Biochemist: The target is a lipoyl-binding domain-containing protein from Alphaproteobacteria, possibly just one domain of it. Its sequence is: MPIEIIMPKVDMDMDSGKLIAWHVGEGGKVEKGAPLFDIETDKAAMEIEAEADGHVHHRVAEGTVVPIGQPVAWLYAEGEAVGPPPTAAPAGSAGRGPV

The starting binder is an antibody Fv, numbered sequentially along each chain: VH: EVQLVESGGGLVQPGGSLRLSCAASGFTFSDYNMHWVRQAPGKGLEWVARIYIFYRFTRYADSVKGRFTISADTSKNTAYLQMNSLRAEDTAVYYCARDDYTRDSRRRSLAYWGQGTLVTVSS VL: DIQMTQSPSSLSASVGDRVTITCRASQDIFRPGKNRLAWYQQKPGKAPKLLIYWGSTLQSGVPSRFSGSGSGTDFTLTISSLQPEDFATYYCQQYLMLPWTFGQGTKVEIK

The predicted pose of the binder on its target:
């Protein structure tokens, strides 16, 4: 089961963020700690790092405004079958890693 | 004109503490990110720490994690490096540097540097 | 951590010479659109000065005799016609992943 990549809360007054750039292409490989995407609020920008190794699929388009906690992409393990985008899990119960 | 001016370097004994300051001018301080980079005498460059000034998120090199703290005071346009439990291998010139990673630019390279301040850790 | 290895460690050259310095990253530092690679010049007692970012983009105010090339893991800094003010130490740096790491430096000296 793929890992949900979410719009993180980076500021206490934030309710959404704009995804402004991807550092990895659709289906591209990423390593834990590598840059994954950039976000901005009306105040500043921040680079978001990958929390695990994997292949990134179902990326939201650059320029999309996404509510905090909602998915921006999904992280698939090596060899994991890629299907349609999964249904997002509720906040605080997001699925983890391979099963 | 962008200017970064470090201060607070000096001679300190092992186990001691020192706080470096980086006074910034010529740009909107909270829009940017500040770094500390050090250079031991006769050696190359080593990245030490970064702060996203607005978000206050910090990252550290493993060699200083738990001993050094980067911070910023937006009312004074000044970044700091609090250095605790200093060791001889921390002896270096410490530079503050600014990248160009903002809402309008995604350039992480270090385009602006201060003049450096020398920290000597010796008995 | 990504290791950056420069070659040579030092070189001697005359004014007007073409100088090349190489830099190798221990892993691929290209991501869509850009190599996360910078070059700096440092003179004794001075802070580093950014010359090149994104592998090949010249920083504003840097003379056009400086150029960067390469992609992925192998990068080159070229000075097309060495000037007296170019005698310095040069560093490559990756800025893909923290900790950001620098090459060990290449000292360019007057022959």
């Amino acid at each position: 089961m793929p890992i949900e990549i979410i719009m993180p809360k980076v500021d206490m007054d934030m309710d959404s963020g704009k995804l402004i750039a991807w550092h990895v292409g659709e289906g591209g490989k990423v390593e834990k700690g590598a840059p994954l995407f950039d976000i901005e609020t009306d105040k500043a920008a921040m680079e978001i790092e990958a929390e695990a190794d994997g292949h990134v699929h179902h990326r939201v388009a650059e320029g999309t405004v996404v509510p905090i906690g909602q998915p921006v992409a999904w992280l698939y393990a090596e060899g994991e079958a890629v299907g349609p985008p999964p249904t997002a899990a509720p906040a605080g119960s997001a699925g983890r890693g391979p099963v | 004109e962008v200017q970064l001016v470090e201060s607070g370097g000096g001679l300190v004994q092992p186990g001691g503490s020192l706080r470096l300051s980086c006074a910034a001018s010529g740009f909107t301080f909270s829009d940017y990110n500040m770094h500390w980079v050090r250079q031991a005498p006769g050696k190359g460059l080593e990245w030490v720490a970064r702060i996203y000034i607005f978000y206050r998120f910090t990252r550290y090199a493993d060699s200083v994690k738990g001993r050094f703290t980067i911070s910023a005071d937006t009312s004074k346009n000044t970044a700091y490096l609090q250095m605790n439990s200093l060791r001889a291998e921390d002896t270096a010139v410490y530079y503050c540097a600014r990248d160009d990673y903002t809402r309008d630019s995604r350039r992480r390279s270090l385009a602006y540097w201060g003049q450096g301040t020398l920290v000597t850790v010796s008995s | 951590d990504i290791q950056m290895t420069q070659s040579p460690s030092s070189l001697s050259a005359s004014v007007g010479d073409r100088v090349t310095i190489t830099c190798r990253a221990s892993q691929d530092i290209f991501r869509p659109g850009k190599n996360r690679l910078a070059w700096y010049q440092q003179k004794p007692g001075k802070a580093p000065k950014l010359l090149i970012y994104w592998g090949s983009t010249l920083q504003s105010g840097v003379p056009s005799r400086f150029s960067g090339s390469g992609s992925g893991t192998d990068f080159t800094l070229t000075i097309s016609s060495l000037q007296p003010e170019d005698f310095a130490t040069y560093y490559c740096q990756q800025y893909l992943m923290l900790p950001w790491t620098f090459g060990q430096g290449t000292k360019v000296e007057i022959k």

Where does it sit?

Structural biologist: Across strands and loops, where the target's hydrophobic V10, I20, P35 and M46 lie among acidic D11, D38, E40, E47 and E49. The complexes are models, so every structure and binding outcome is computed rather than measured. I call binder residues heavy or light, by chain.

Biochemist: Could heavy Y101K, in CDR-H3, boost binding?

Structural biologist: No, it likely reduces binding sharply. The tyrosine lies against target D38, A45, M46 and E47, hydrogen-bonding to D38 and the backbone of M46 and E47. The lysine mutant cannot be placed reliably, so its contacts are unknown. Presumably a flexible, charged chain is a poor substitute for the ring.

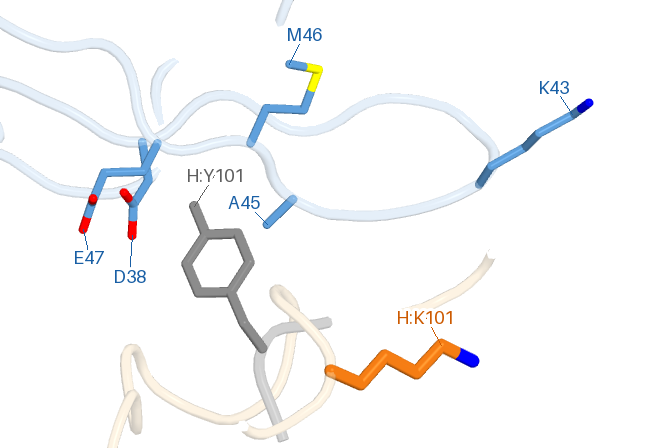
Heavy Y101K, with the old side chain gray, the new one orange, and target D38, K43, A45, M46 and E47 blue. These views use one predicted model apiece and draw its polar contacts as dashes; the text counts only contacts that most of the models share.

Biochemist: Describe the change in predicted affinity from heavy Y101F.

Structural biologist: Predicted affinity holds about steady. Phenylalanine gives up the hydrogen bonds but covers the same target residues, suggesting that the ring matters more than its hydroxyl. The starting design stays.

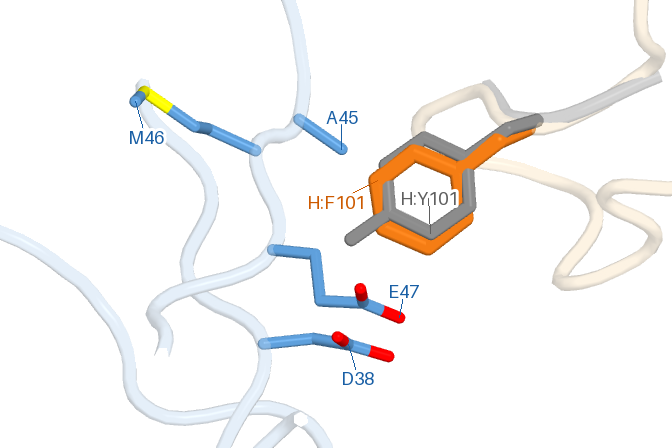
Heavy Y101F beside target D38, A45, M46 and E47.

Biochemist: Say what heavy Y55F, in CDR-H2, does to the interaction.

Structural biologist: It tightens the modelled interaction. Hydrogen bonds to target T41 and the A44 backbone go, as does contact with D11, while the ring nestles against V10, T41, A44, A45 and M46. This largely nonpolar patch may not repay the cost of stripping water from a hydroxyl. This mutant becomes the best design so far.

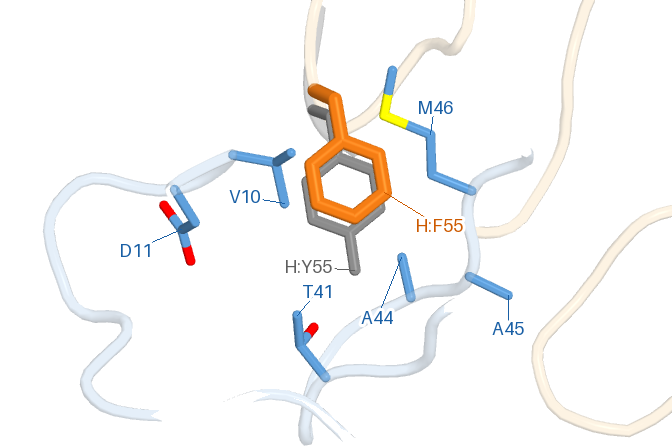
Heavy Y55F among target V10, D11, T41, A44, A45 and M46.

Biochemist: Could heavy F55L with light P32D improve on that?

Structural biologist: No, binding likely stays level. Leucine keeps target V10, A44 and M46 but loses T41 and A45. In CDR-L1, aspartate hydrogen-bonds to target H23, which proline simply rests against. Elsewhere, heavy-chain arginines gain salt bridges while heavy Y101 loses its bonds to the target backbone. Gains and losses may cancel, and neither swap is kept.

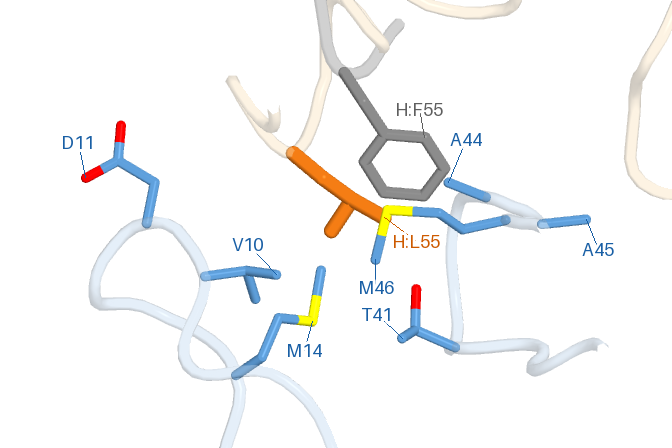
Heavy F55L with target V10, T41, A44, A45 and M46.

Biochemist: How does predicted affinity change when heavy F55L is paired with light R36Y?

Structural biologist: Predicted affinity falls. Leucine again covers less of the patch, and light Y36 touches target H23 without the arginine's hydrogen bond. Heavy F57 loses target V10 and heavy Y101 loses its backbone bonds, which new polar contacts to target H23 and D38 apparently fail to offset. Neither swap can be blamed alone, and both are dropped.

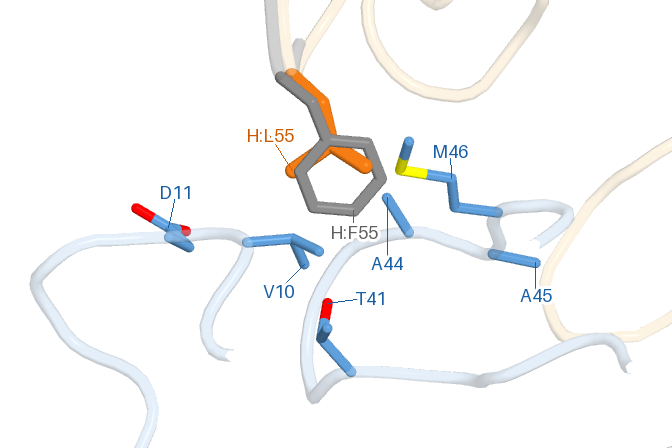
Heavy F55L near target V10, D11, T41, A44, A45 and M46.

Biochemist: What do heavy F55Y and heavy T102D together do to the interaction?

Structural biologist: They loosen it greatly in the prediction. The hydroxyl returns with its bonds to target T41 and A44, undoing the earlier improvement. Heavy position 102 only grazes target A45 with either residue. An aspartate near this acidic surface may add a penalty, but its contacts don't show one.

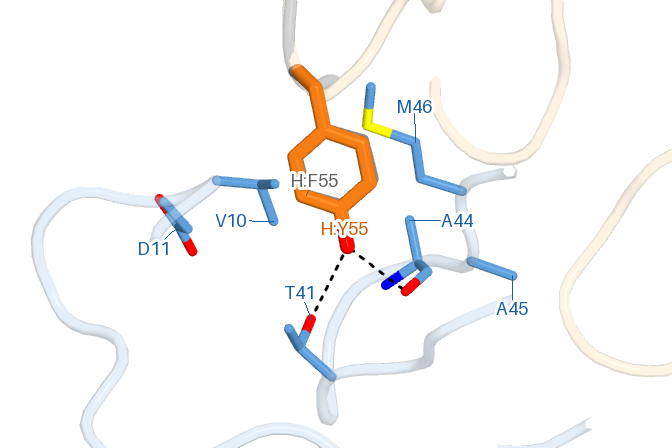
Heavy F55Y against target V10, D11, T41, A44, A45 and M46.

Biochemist: Could heavy R106S, in CDR-H3, strengthen binding?

Structural biologist: No, it likely weakens binding a great deal. Arginine leans on target I20 and D38, whereas serine makes no lasting contact. The long side chain's reach seems to matter, even without a salt bridge.

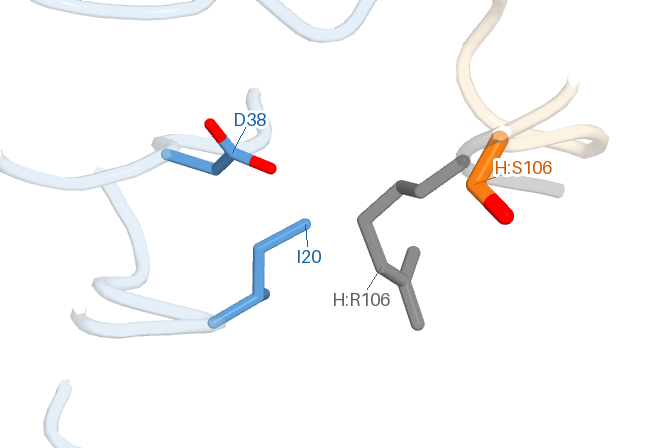
Heavy R106S with target I20 and D38.

Biochemist: Describe what happens to predicted affinity with heavy Y52L, in CDR-H2.

Structural biologist: Predicted affinity falls. Leucine still meets target M46 but cannot make the tyrosine's hydrogen bond to the E47 backbone, and heavy F55 loses touch with target T41. The tyrosine may help position this loop. The best design so far still carries only heavy Y55F.

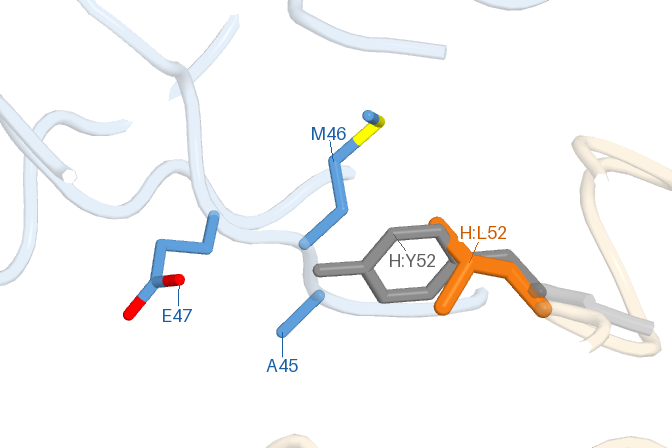
Heavy Y52L beside target A45, M46 and E47.

Biochemist: On that background, what does heavy Y101F do?

Structural biologist: Nothing notable; the predicted interaction holds. The ring stays against target D38, A45 and M46, losing E47 and its hydrogen bonds. Heavy R103 also loses its salt bridge to target E40 and its bond to the T41 backbone. Again the ring appears sufficient, but with no gain, tyrosine stays.

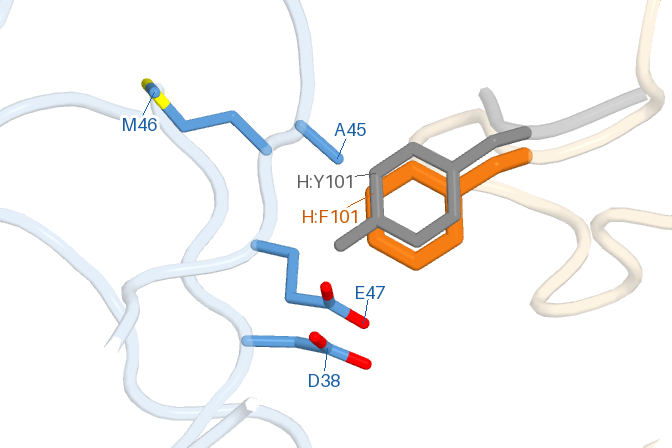
Heavy Y101F near target D38, A45, M46 and E47.

Biochemist: Could heavy F54H with light L98Y boost binding?

Structural biologist: Yes, the pair likely boosts it. In CDR-H2, histidine keeps the phenylalanine's contacts with target D11, K43 and A44 and adds a hydrogen bond to D11. In CDR-L3, tyrosine only brushes target E49, as leucine does. A polar ring plausibly suits the charged surroundings of heavy position 54, though neither swap is tested alone. Both join the best design so far.

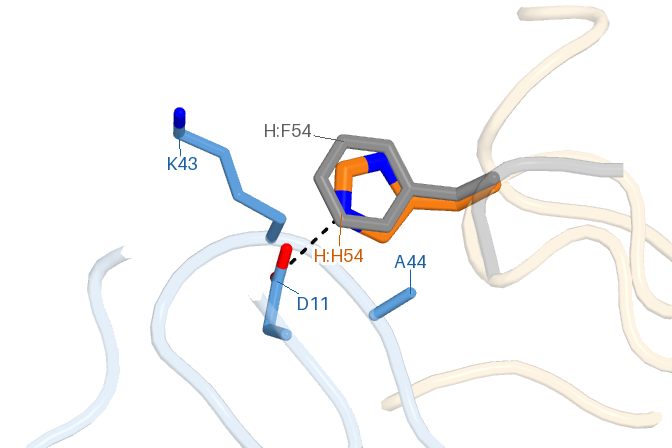
Heavy F54H with target D11, K43 and A44.

Biochemist: How does predicted affinity respond to heavy H54F plus heavy F55Y?

Structural biologist: Predicted affinity drops. Heavy position 54 loses target D11, hydrogen bond included, while heavy Y55 regains its bonds to target T41 and the A44 backbone. This fits the earlier results without separating the two swaps. Heavy H54 and F55 remain.

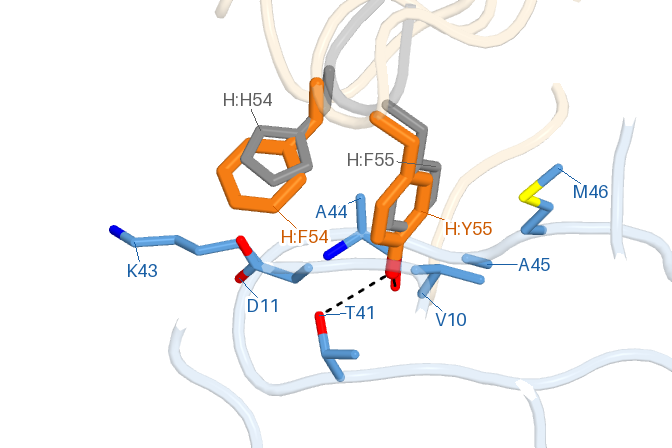
Heavy H54F and F55Y among target V10, D11, T41, K43, A44 and M46.

Biochemist: Say what heavy F57K with light R36Y does to the interaction.

Structural biologist: Little; the modelled interaction holds. In CDR-H2, lysine keeps the phenylalanine's contact with target M46 but loses V10. This time light Y36 preserves the hydrogen bond to target H23 and also reaches P35. These shifts may balance, and neither swap is carried forward.

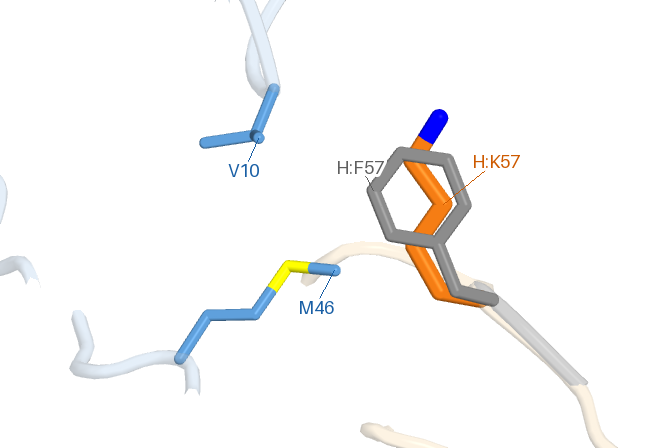
Heavy F57K beside target V10 and M46.

Biochemist: Could heavy R106S boost binding in the best design so far?

Structural biologist: No, it likely cuts binding sharply here too. Serine loses the arginine's contact with target I20, and the binder shifts position. A new salt bridge from light R36 to target E47 apparently cannot compensate, so the arginine stays.

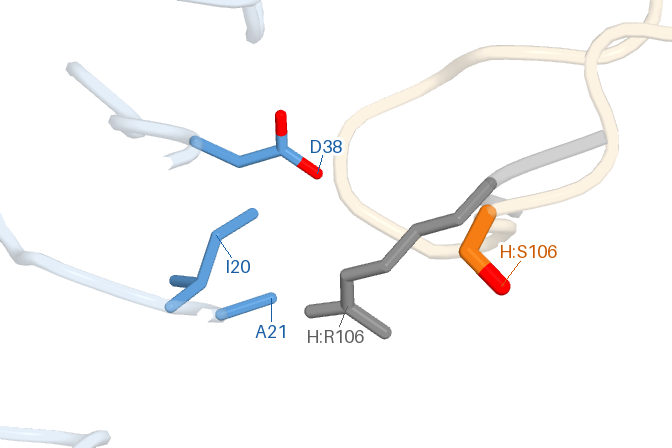
Heavy R106S near target I20, A21 and D38.

Biochemist: Describe the change in predicted affinity from heavy Y52F with light Q27L.

Structural biologist: Predicted affinity falls steeply. Phenylalanine retains target M46 but loses the bond to the E47 backbone. In CDR-L1, leucine just skims target E31, where glutamine has no stable contact. Both replacements of heavy Y52 remove the same bond, which suggests its hydroxyl matters, although the light swap may share the blame. Neither is kept.

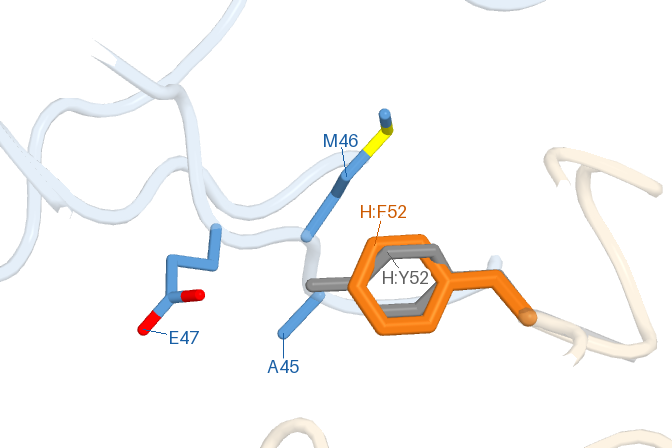
Heavy Y52F with target A45, M46 and E47.

Biochemist: What does light L96Y, in CDR-L3, do to the interaction?

Structural biologist: It tightens the predicted interaction. Leucine touches only target P35, while tyrosine spans A34 and P35, and aromatic rings often sit well against proline. Light Q27 gains a hydrogen bond to target E31, and light R36 gains contact with target P35 and a salt bridge to E47. Light P32 and M97 lose target V24 and A34, respectively. The benefit may therefore come partly from the light chain resettling. This swap is kept.

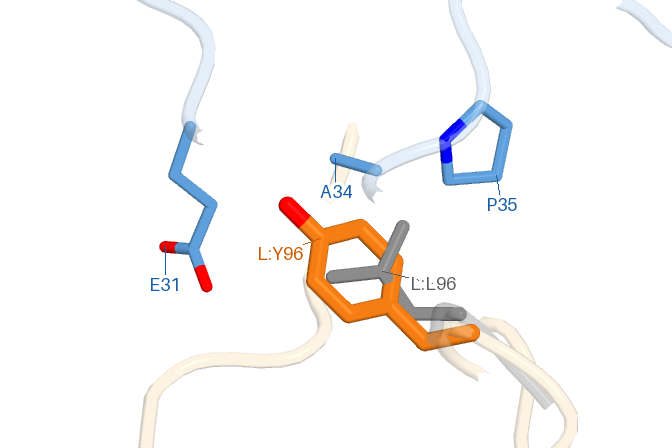
Light L96Y beside target E31, A34 and P35.

Biochemist: Which design comes out best overall?

Structural biologist: The one carrying heavy F54H and Y55F with light L96Y and L98Y. It is predicted to bind far better than the start, and its interface is modelled with confidence. Its sequence is: VH: EVQLVESGGGLVQPGGSLRLSCAASGFTFSDYNMHWVRQAPGKGLEWVARIYIHFRFTRYADSVKGRFTISADTSKNTAYLQMNSLRAEDTAVYYCARDDYTRDSRRRSLAYWGQGTLVTVSS VL: DIQMTQSPSSLSASVGDRVTITCRASQDIFRPGKNRLAWYQQKPGKAPKLLIYWGSTLQSGVPSRFSGSGSGTDFTLTISSLQPEDFATYYCQQYYMYPWTFGQGTKVEIK

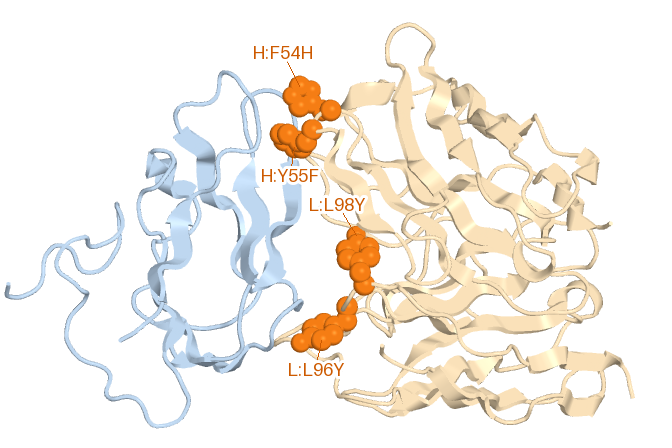
The whole final complex, with the target pale blue, the binder pale orange and the side chains that differ from the start as orange spheres.

Biochemist: So what does this target want from a binder?

Structural biologist: The predictions favor aromatic rings around target A44 through E47, with each hydroxyl judged separately. Heavy 55 does best as phenylalanine, heavy 52 as tyrosine bonded to the target backbone, and heavy 101 accepts either. Heavy 106 favors a long arginine reaching target I20, and light 96 a tyrosine over target A34 and P35.

Heavy H54, bonded to target D11, and light Y98 are favored as a pair. Heavy R59 and R103 form salt bridges to target E49 and E40, though no swap tests them.

The predictions argue against lysine at heavy 101, serine at heavy 106, leucine at heavy 52 and restoring the hydroxyl at heavy 55. Even on this acidic surface, they favor a side chain that fits its patch over one that merely adds positive charge or hydrogen bonds.